The binder in this story covers the exposed edge of a β-strand, and the loops around it, on a SUEL-type lectin domain-containing protein from the mussel Mytilus galloprovincialis. Every structure and every effect on binding described here comes from computation, not from experiment.

The target sequence is: MHHATLFPFILIFMINTSAAEVFNSIQHKSFIACGNTIMRLNCSSTNDILRIIGANYGRFTSFLCHPNSWPTPSSQWDLQCSAGGSFAIASERCDGKPTCTLKPSTTLFGDPCTTTPKYLEVLYRCVGMYSVNIVYHNLT

The starting design, a 67-residue minibinder, is: MEEDLEMTEVISEYFEKYLGKPVSQYAIEIDDDGFVYLEFKYDDGSILQLQMSYDEFEELYEYIKSQ

The predicted pose of the binder on its target:
């Protein structure tokens, strides 16, 4: 419960970053899409491509993304809900592309907490093609 | 439209306070189906984007007002 009061969806991604990445946070973008919506990531307006830094399908806070009707009240929602493959799925679908569409759904990401309405959070950057080529080369 | 902008400003102030960094710009787009896109640009260059239904947008606003 208390871990959700510090905006854990943003703070969680930031606590896993190095000091150099913290200083470079001016380029980080965070996107939160509620269930039954569409997340459209777009780096093409700056002639850049996507680099996914983090992703979570689940729920870490109770104040966002309240569907009109849901079988359980918000007091019973799991606030530590996380689909373990979220980053891998987002990375596979979006890395290196100028644009990407992700559906925040259990079909794509799985369902780690069936009684809790879920949302998709993605942390990403728009990077130049030369930067992505360098990073990709070094990682392999 | 003006009411939606006022709601968005209130939401931006909440996220400014909660994230501890100043919001320099905010924007809202509502499509014909009533889906709401919010964008907050911060002084450090970072951006927060949100996509929700209009009902979810109203619920967020009401939550913030109740704080």
């Amino acid at each position: 419960m208390h871990h959700a009061t510090l905006f854990p969806f943003i703070l969680i991604f930031m606590i896993n970053t190095s000091a150099a990445e913290v200083f470079n946070s001016i380029q980080h973008k965070s996107f939160i899409a509620c269930g039954n919506t569409i997340m459209r990531l777009n780096c093409s307006s700056t002639n850049d491509i996507l680099r996914i830094i983090g992703a979570n399908y689940g729920r870490f806070t109770s104040f966002l993304c309240h569907p009109n009707s849901w079988p359980t009240p918000s007091s019973q929602w799991d606030l530590q809900c996380s689909a373990g493959g979220s980053f891998a799925i987002a990375s596979e679908r979006c890395d290196g592309k100028p644009t990407c569409t992700l559906k925040p759904s259990t079909t794509l990401f799985g369902d780690p907490c069936t009684t809790t309405p879920k949302y998709l959070e993605v942390l990403y950057r728009c990077v130049g093609m030369y930067s992505v080529n360098i990073v990709y080369h070094n990682l392999t | 439209m003006e009411e939606d902008l006022e709601m968005t400003e209130v939401i931006s102030e909440y996220f400014e306070k909660y994230l501890g960094k100043p919001v320099s710009q905010y924007a809202i787009e509502i499509d014909d189906d009533g889906f709401v896109y919010l964008e907050f640009k911060y002084d450090d260059g970072s951006i927060l984007q949100l996509q929700m239904s209009y009902d979810e947008f109203e619920e967020l606003y009401e939550y913030i007002k109740s704080q």

The binder's third strand lies alongside the target's, with binder I47, Q49 and Q51 making backbone hydrogen bonds along target H28 to C34. Binder Y14 and F15 in the first helix, and L60 and Y63 in the second, gather around target F63. Mutations always refer to the binder. Each variant is built on, and compared with, the working design: the best so far, initially this one.

Problem: What does Y14I+I47Q+Q49E+S53N do to the starting design?

Solution: It is expected to hurt. On the binder's third strand, Q47 and E49 keep the backbone pairing, Q47 adds a hydrogen bond to target K29, and E49 retains the one to target Y124. N53 only grazes the target. In the first helix, however, I14 gives up the tyrosine's contact with target F63. That missing ring is a plausible cause, though the mutations are not tested separately.

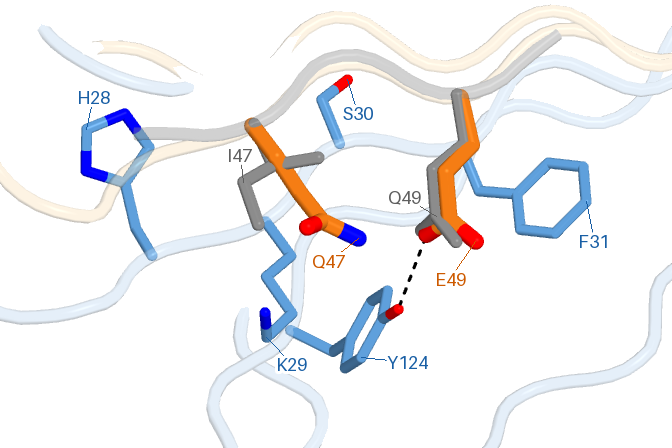
Q49E and I47Q near target K29, F31 and Y124, with old side chains in gray, new ones in orange and target residues in blue. Dashes in these pictures mark polar contacts in a single prediction; the discussion ignores those that don't recur across predictions.

Problem: How does D44N+I47L fare?

Solution: The predicted loss is large. Binder N44 gains hydrogen bonds to target N24 and Q27, while L47 keeps the backbone pairing and rests against target K29 as isoleucine did. Leucine favors strands less than isoleucine does, but the contacts themselves do not explain the drop.

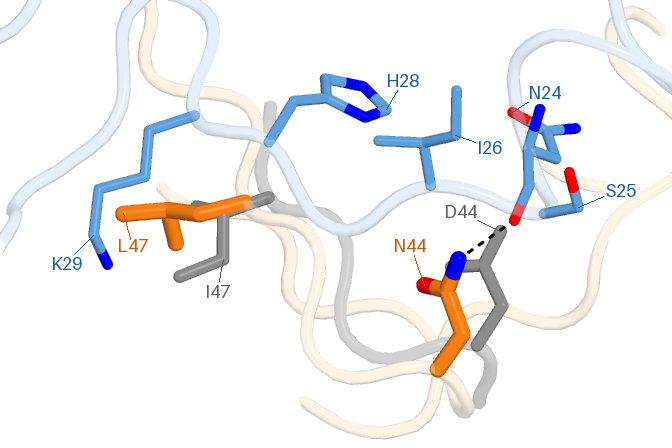
I47L and D44N beside target N24, H28 and K29.

Problem: What happens with S46D+L48G+L50I+E56K?

Solution: By the model, this variant is far less likely to bind. Binder D46 gains a hydrogen bond to target H28 and I50 still meets target I32, but G48 has no side chain to lay against target S30. K56 leaves the glutamate's place by target C34, C65 and H66 for P67 and N68. The binder shifts, and its Q49 loses target Y124. Both the flexible glycine in mid-strand and the charge reversal could contribute.

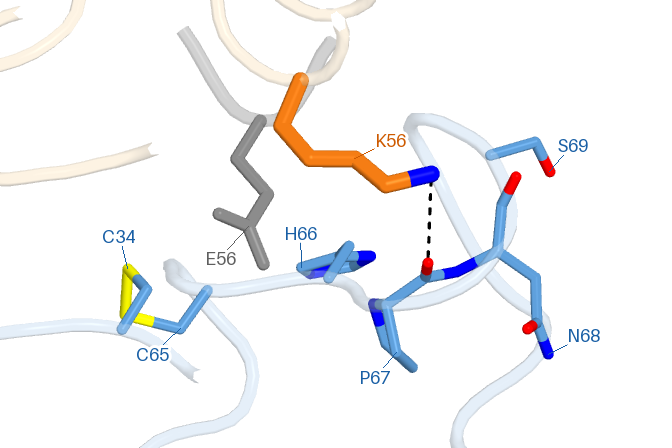
E56K with target C34 and the loop from C65 to S69.

Problem: What is the effect of F15Y+Y63M, one mutation in each helix?

Solution: The pair is expected to hurt badly. Both original rings lean on target F63, and neither replacement does. With the binder repositioned, its Y15 meets target L123, its M63 scarcely reaches target L64, and its L60 loses hold of that same leucine. Thinning the hydrophobic cluster around target F63 may be the cost.

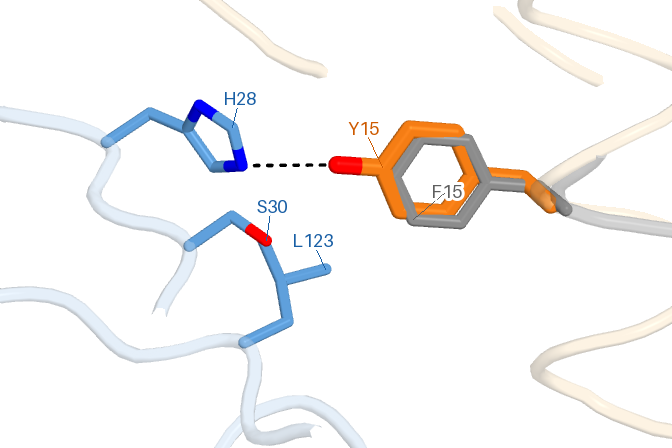
F15Y with target H28, S30 and L123, the old binder overlaid on the new pose.

Problem: Where does Y18F+L19S+M52W+E56Q lead?

Solution: To a large predicted loss. Binder F18 loses the tyrosine's hydrogen bond to target L6 but reaches target F63 and L64, and position 19 has no lasting contact either way. W52 still touches target C34, whereas Q56 trades its packing there for a hydrogen bond to target G35. The binder moves, and its L60 comes away from target F63 and L64. The bulky tryptophan or the altered position 56 may unseat the second helix.

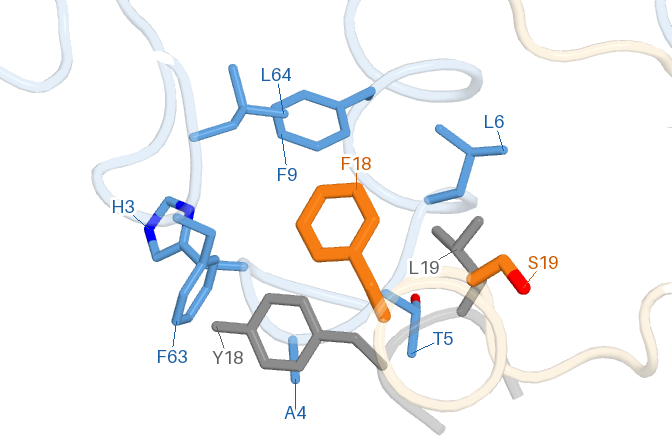
Y18F and L19S with target L6, F63 and L64, the old binder overlaid on the new pose.

Problem: What comes of D44N+Q49M+D55K+E59A?

Solution: Binding is predicted to weaken. Binder M49 keeps the strand pairing and its contact with target F31, but lacks the amide that bonded to target Y124. A59 is too short to do more than brush target H66. New hydrogen bonds, from binder N44 to target N24 and binder K55 to target N68, apparently do not make up the difference.

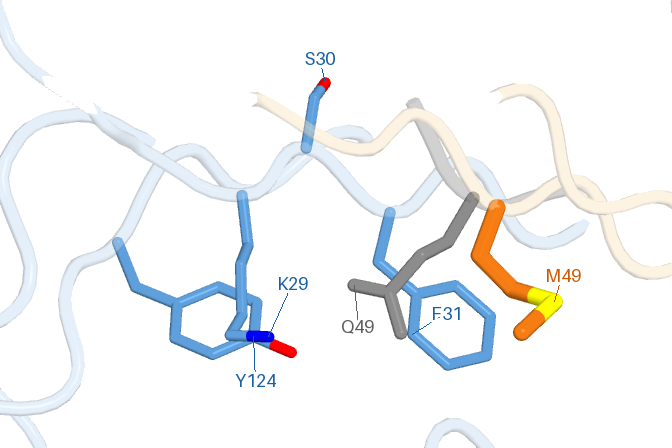
Q49M among target K29, S30, F31 and Y124.

Problem: How does F15L+Q51Y compare with the working design?

Solution: It is a predicted gain, and becomes the working design. Binder Y51 preserves the backbone bonds to target I32 and C34 and the packing on F31 and T37, while exchanging target A33 for I38. A broad ring plausibly covers this largely hydrophobic patch better than glutamine does. Binder L15 lets go of target F63, but binder Y18 now touches it, perhaps compensating. Neither mutation can take sole credit.

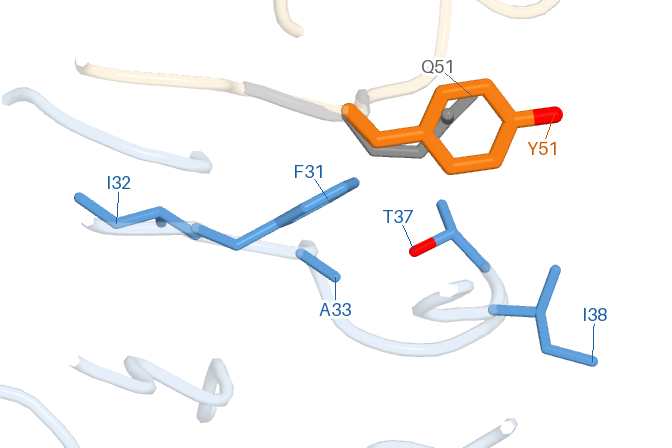
Q51Y with target F31, A33, T37 and I38.

Problem: With L15 and Y51 in place, what does S46A+S53G+E59Y+L60I do?

Solution: Predicted binding is about the same, so the working design stands. Binder positions 46 and 53 remain on the fringe of the interface, and I60 sits on target F63 and L64 just as leucine did. Y59 adds packing on target F63 and H66 and a hydrogen bond to H66, yet these bring no net benefit in this combination.

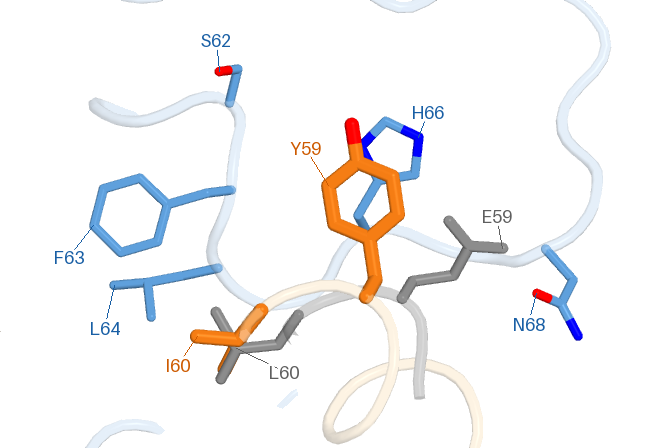
E59Y and L60I near target F63, L64 and H66.

Problem: What about L50I+Y51P, at neighboring strand positions?

Solution: The variant is much less likely to bind, by the model, which finds no reliable placement for it. In the working design, binder L50 rests on target I32, and Y51 pairs with the backbone of target I32 and C34. Proline has no backbone NH to donate and fits poorly in a strand, so it probably disrupts that pairing as well as removing the ring.

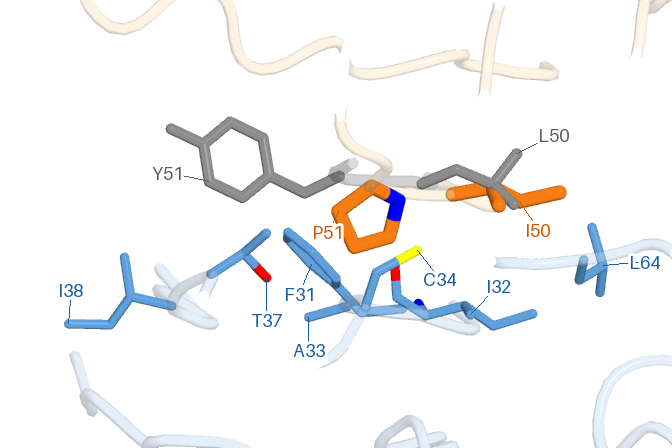
Y51P and L50I near target F31 to C34, the variant superposed on the earlier design's pose.

Problem: What does the model make of F35W+Q49L+M52I+Y63W?

Solution: It predicts a heavy loss and cannot settle on a bound arrangement. The original residues touch target T37, F31, C34 and F63, respectively. Leucine cannot reproduce the side-chain hydrogen bond from binder Q49 to target Y124, and the tryptophans may crowd their sites, but these are inferences from the old contacts alone.

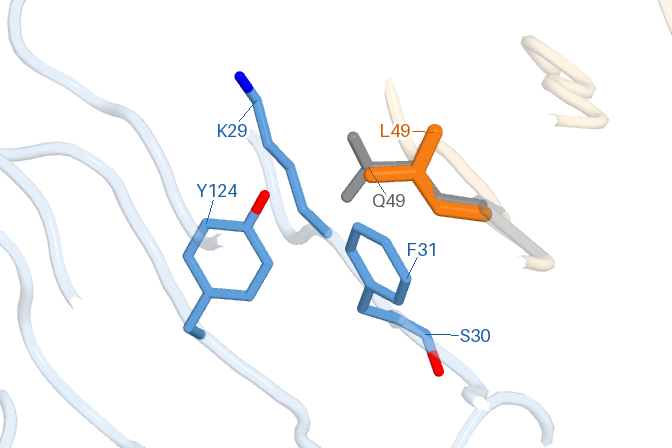
Q49L near target F31 and Y124, the variant superposed on the earlier design's pose.

Problem: How does Y51W+E56P turn out?

Solution: It is expected to hurt severely, and no convincing complex emerges. Tryptophan may be too large for the place binder Y51 occupies by target F31, T37 and I38. Proline, meanwhile, removes the glutamate lying against target C34 and C65 and could distort the second helix. With both present, tryptophan cannot be judged by itself.

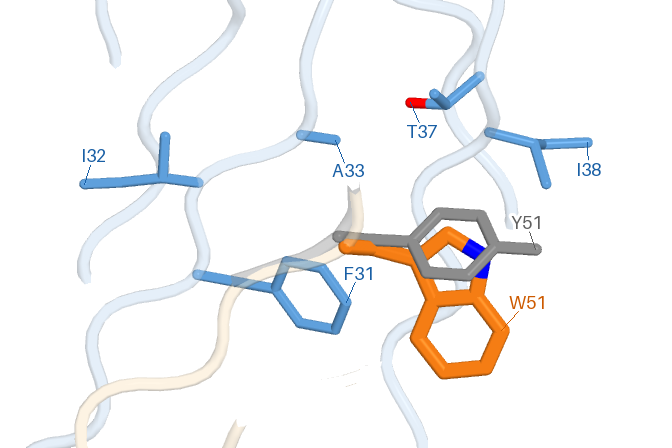
Y51W beside target F31, T37 and I38, the variant superposed on the earlier design's pose.

Problem: What follows from G45L+L50R?

Solution: A large predicted loss, with the binder's position left uncertain. Binder G45 makes a backbone hydrogen bond to target Q27 at the start of the third strand, where glycine may allow a bend that leucine resists. Arginine at 50 would put a long, charged side chain where leucine meets the hydrophobic target I32, a likely mismatch.

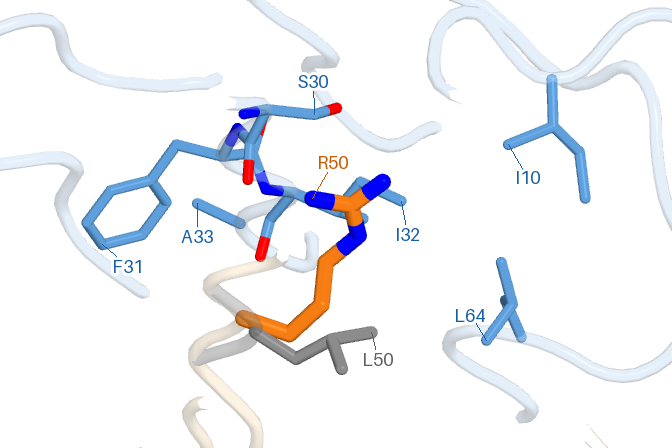
L50R near target I32 and L64, the variant superposed on the earlier design's pose.

Problem: What is the result of Q49K+E56D?

Solution: Binding becomes far less likely in the model, and there is no trustworthy complex to inspect. Lysine replaces the binder glutamine bonded to target Y124 and would bring positive charge near target K29. Aspartate keeps the charge of binder E56 but is a carbon shorter, so it may fall short of target C34 and C65.

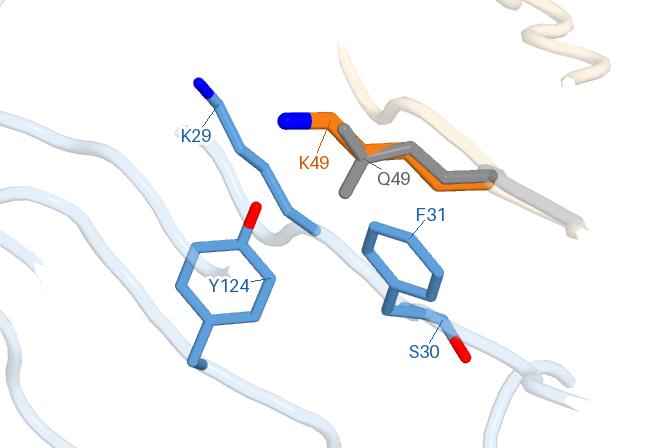
Q49K near target K29, F31 and Y124, the variant superposed on the earlier design's pose.

Problem: What does D44G+S46K do at the edge of the interface?

Solution: It is expected to hurt a great deal. Both binder positions only skim the target before and after: 44 moves from target T17 to I26, and 46 stays by target H28. The binder shifts, even gaining contacts with target F63 and H66. The contacts offer no clear explanation, although the mutations might disturb the binder's turn into its third strand.

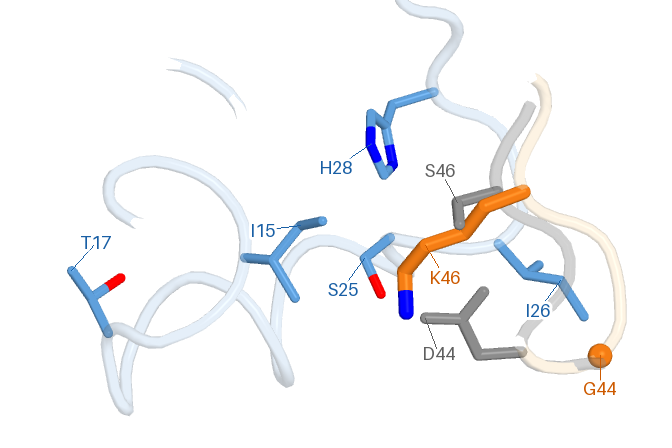
S46K and D44G with target T17, I26 and H28.

Problem: How does L19W+G45Y+L50M+Y51V perform?

Solution: The model predicts a loss. Binder V51 keeps the strand pairing but touches target A33 in place of I38, and Y45 loses the glycine's backbone bond to target Q27. M50 still meets target I32, while W19 finds no lasting partner. As the binder shifts, its Y37 also leaves target F31. Reduced coverage along the strand may be responsible.

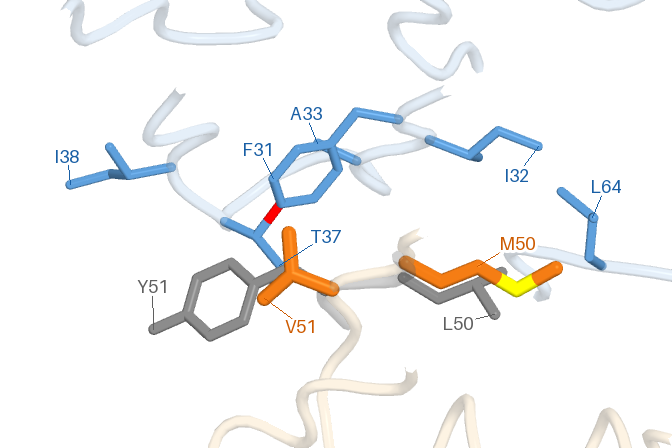
Y51V and L50M near target F31, I32, T37 and I38.

Problem: What is the outcome of Y14F+I47V+D55N+E59N?

Solution: It is expected to help, and this variant becomes the working design. Binder N59 hydrogen-bonds to the backbone of target H66 and to N68, both of which the glutamate hardly reached. An amide can donate as well as accept hydrogen bonds, which may suit this loop. Binder F14 stays on target F63 and N55 on target N68, while V47 keeps the strand pairing and target K29 but drops Q27. N59 is an appealing explanation, though it is never tested alone.

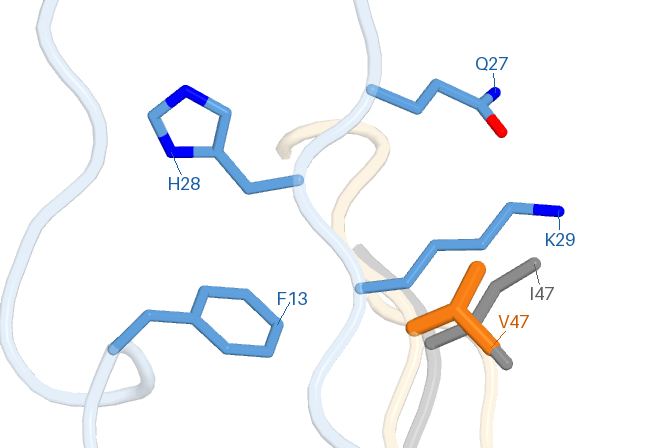
I47V beside target Q27, H28 and K29.

Problem: On this new background, what does K21L+S53E do?

Solution: Predicted binding hardly changes, and the mutations are not kept. Binder L21 loses the lysine's packing and hydrogen bond with target M14, and binder L19 loses that residue too. E53, like serine, only brushes the target around T37. These contacts with target M14 therefore seem dispensable.

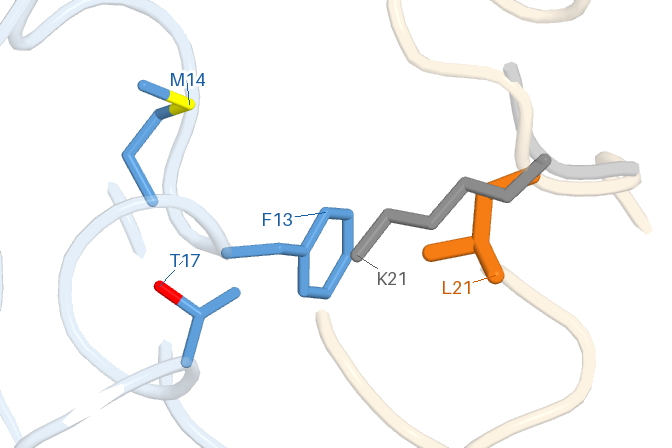
K21L with target F13, M14 and T17.

Problem: What does F14Y+F35Y+V47E+N55D bring?

Solution: No clear predicted gain or loss, so the working design stays. The tyrosines at binder 14 and 35 meet target F63 and T37 as the phenylalanines did. Binder E47 adds a salt bridge to target K29, and D55 a hydrogen bond to target N68. Such polar partners must give up bonds to water, which may cancel the benefit.

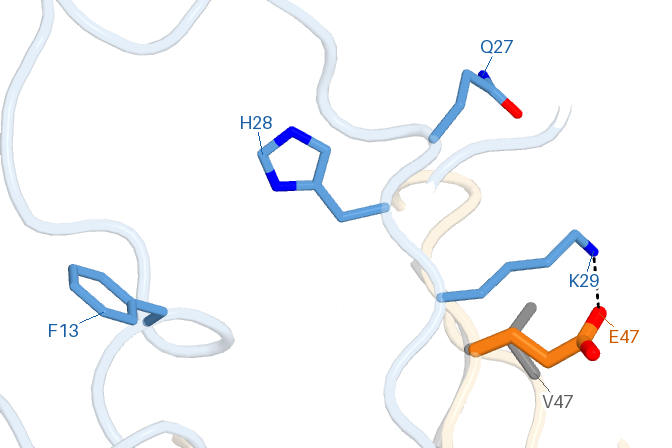
V47E beside target Q27, H28 and K29.

The best design overall carries Y14F+F15L+I47V+Q51Y+D55N+E59N. It has a confidently modelled interface and is predicted to bind better than the starting design.

Its sequence is: MEEDLEMTEVISEFLEKYLGKPVSQYAIEIDDDGFVYLEFKYDDGSVLQLYMSYNEFENLYEYIKSQ

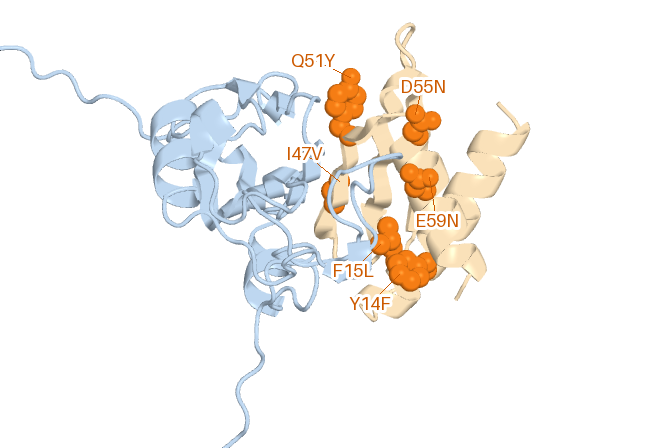
The final complex, with the target in pale blue, the binder in pale orange and side chains that differ from the start as orange spheres.

What does this target want? The predictions favor an unbroken binder strand, with positions 47, 49 and 51 paired along target H28 to C34. The preferred side chains are glutamine at 49 for target F31 and Y124, leucine at 50 for target I32, and tyrosine at 51 for target F31, T37 and I38. Valine or glutamate can serve at 47.

Around target F63, they favor a hydrophobic cluster: phenylalanine or tyrosine at binder 14, tyrosine at 18 and 63, and leucine or isoleucine at 60. Binder M52 and E56 cover target C34, and asparagine at 59 supplies hydrogen bonds to target H66 and N68. Binder positions 21 and 53 appear more forgiving.

The predictions argue against proline or glycine in the middle of the pairing strand, charge at 50, and changes to the turn at 44 and 45. Every variant replacing binder Q49, L50, M52, E56 or Y63 is also a predicted loss, although each carries other mutations too. Extra polar contacts at the rim are no guarantee of a predicted gain, so the safer course is to preserve the strand pairing and the packing on either side of it.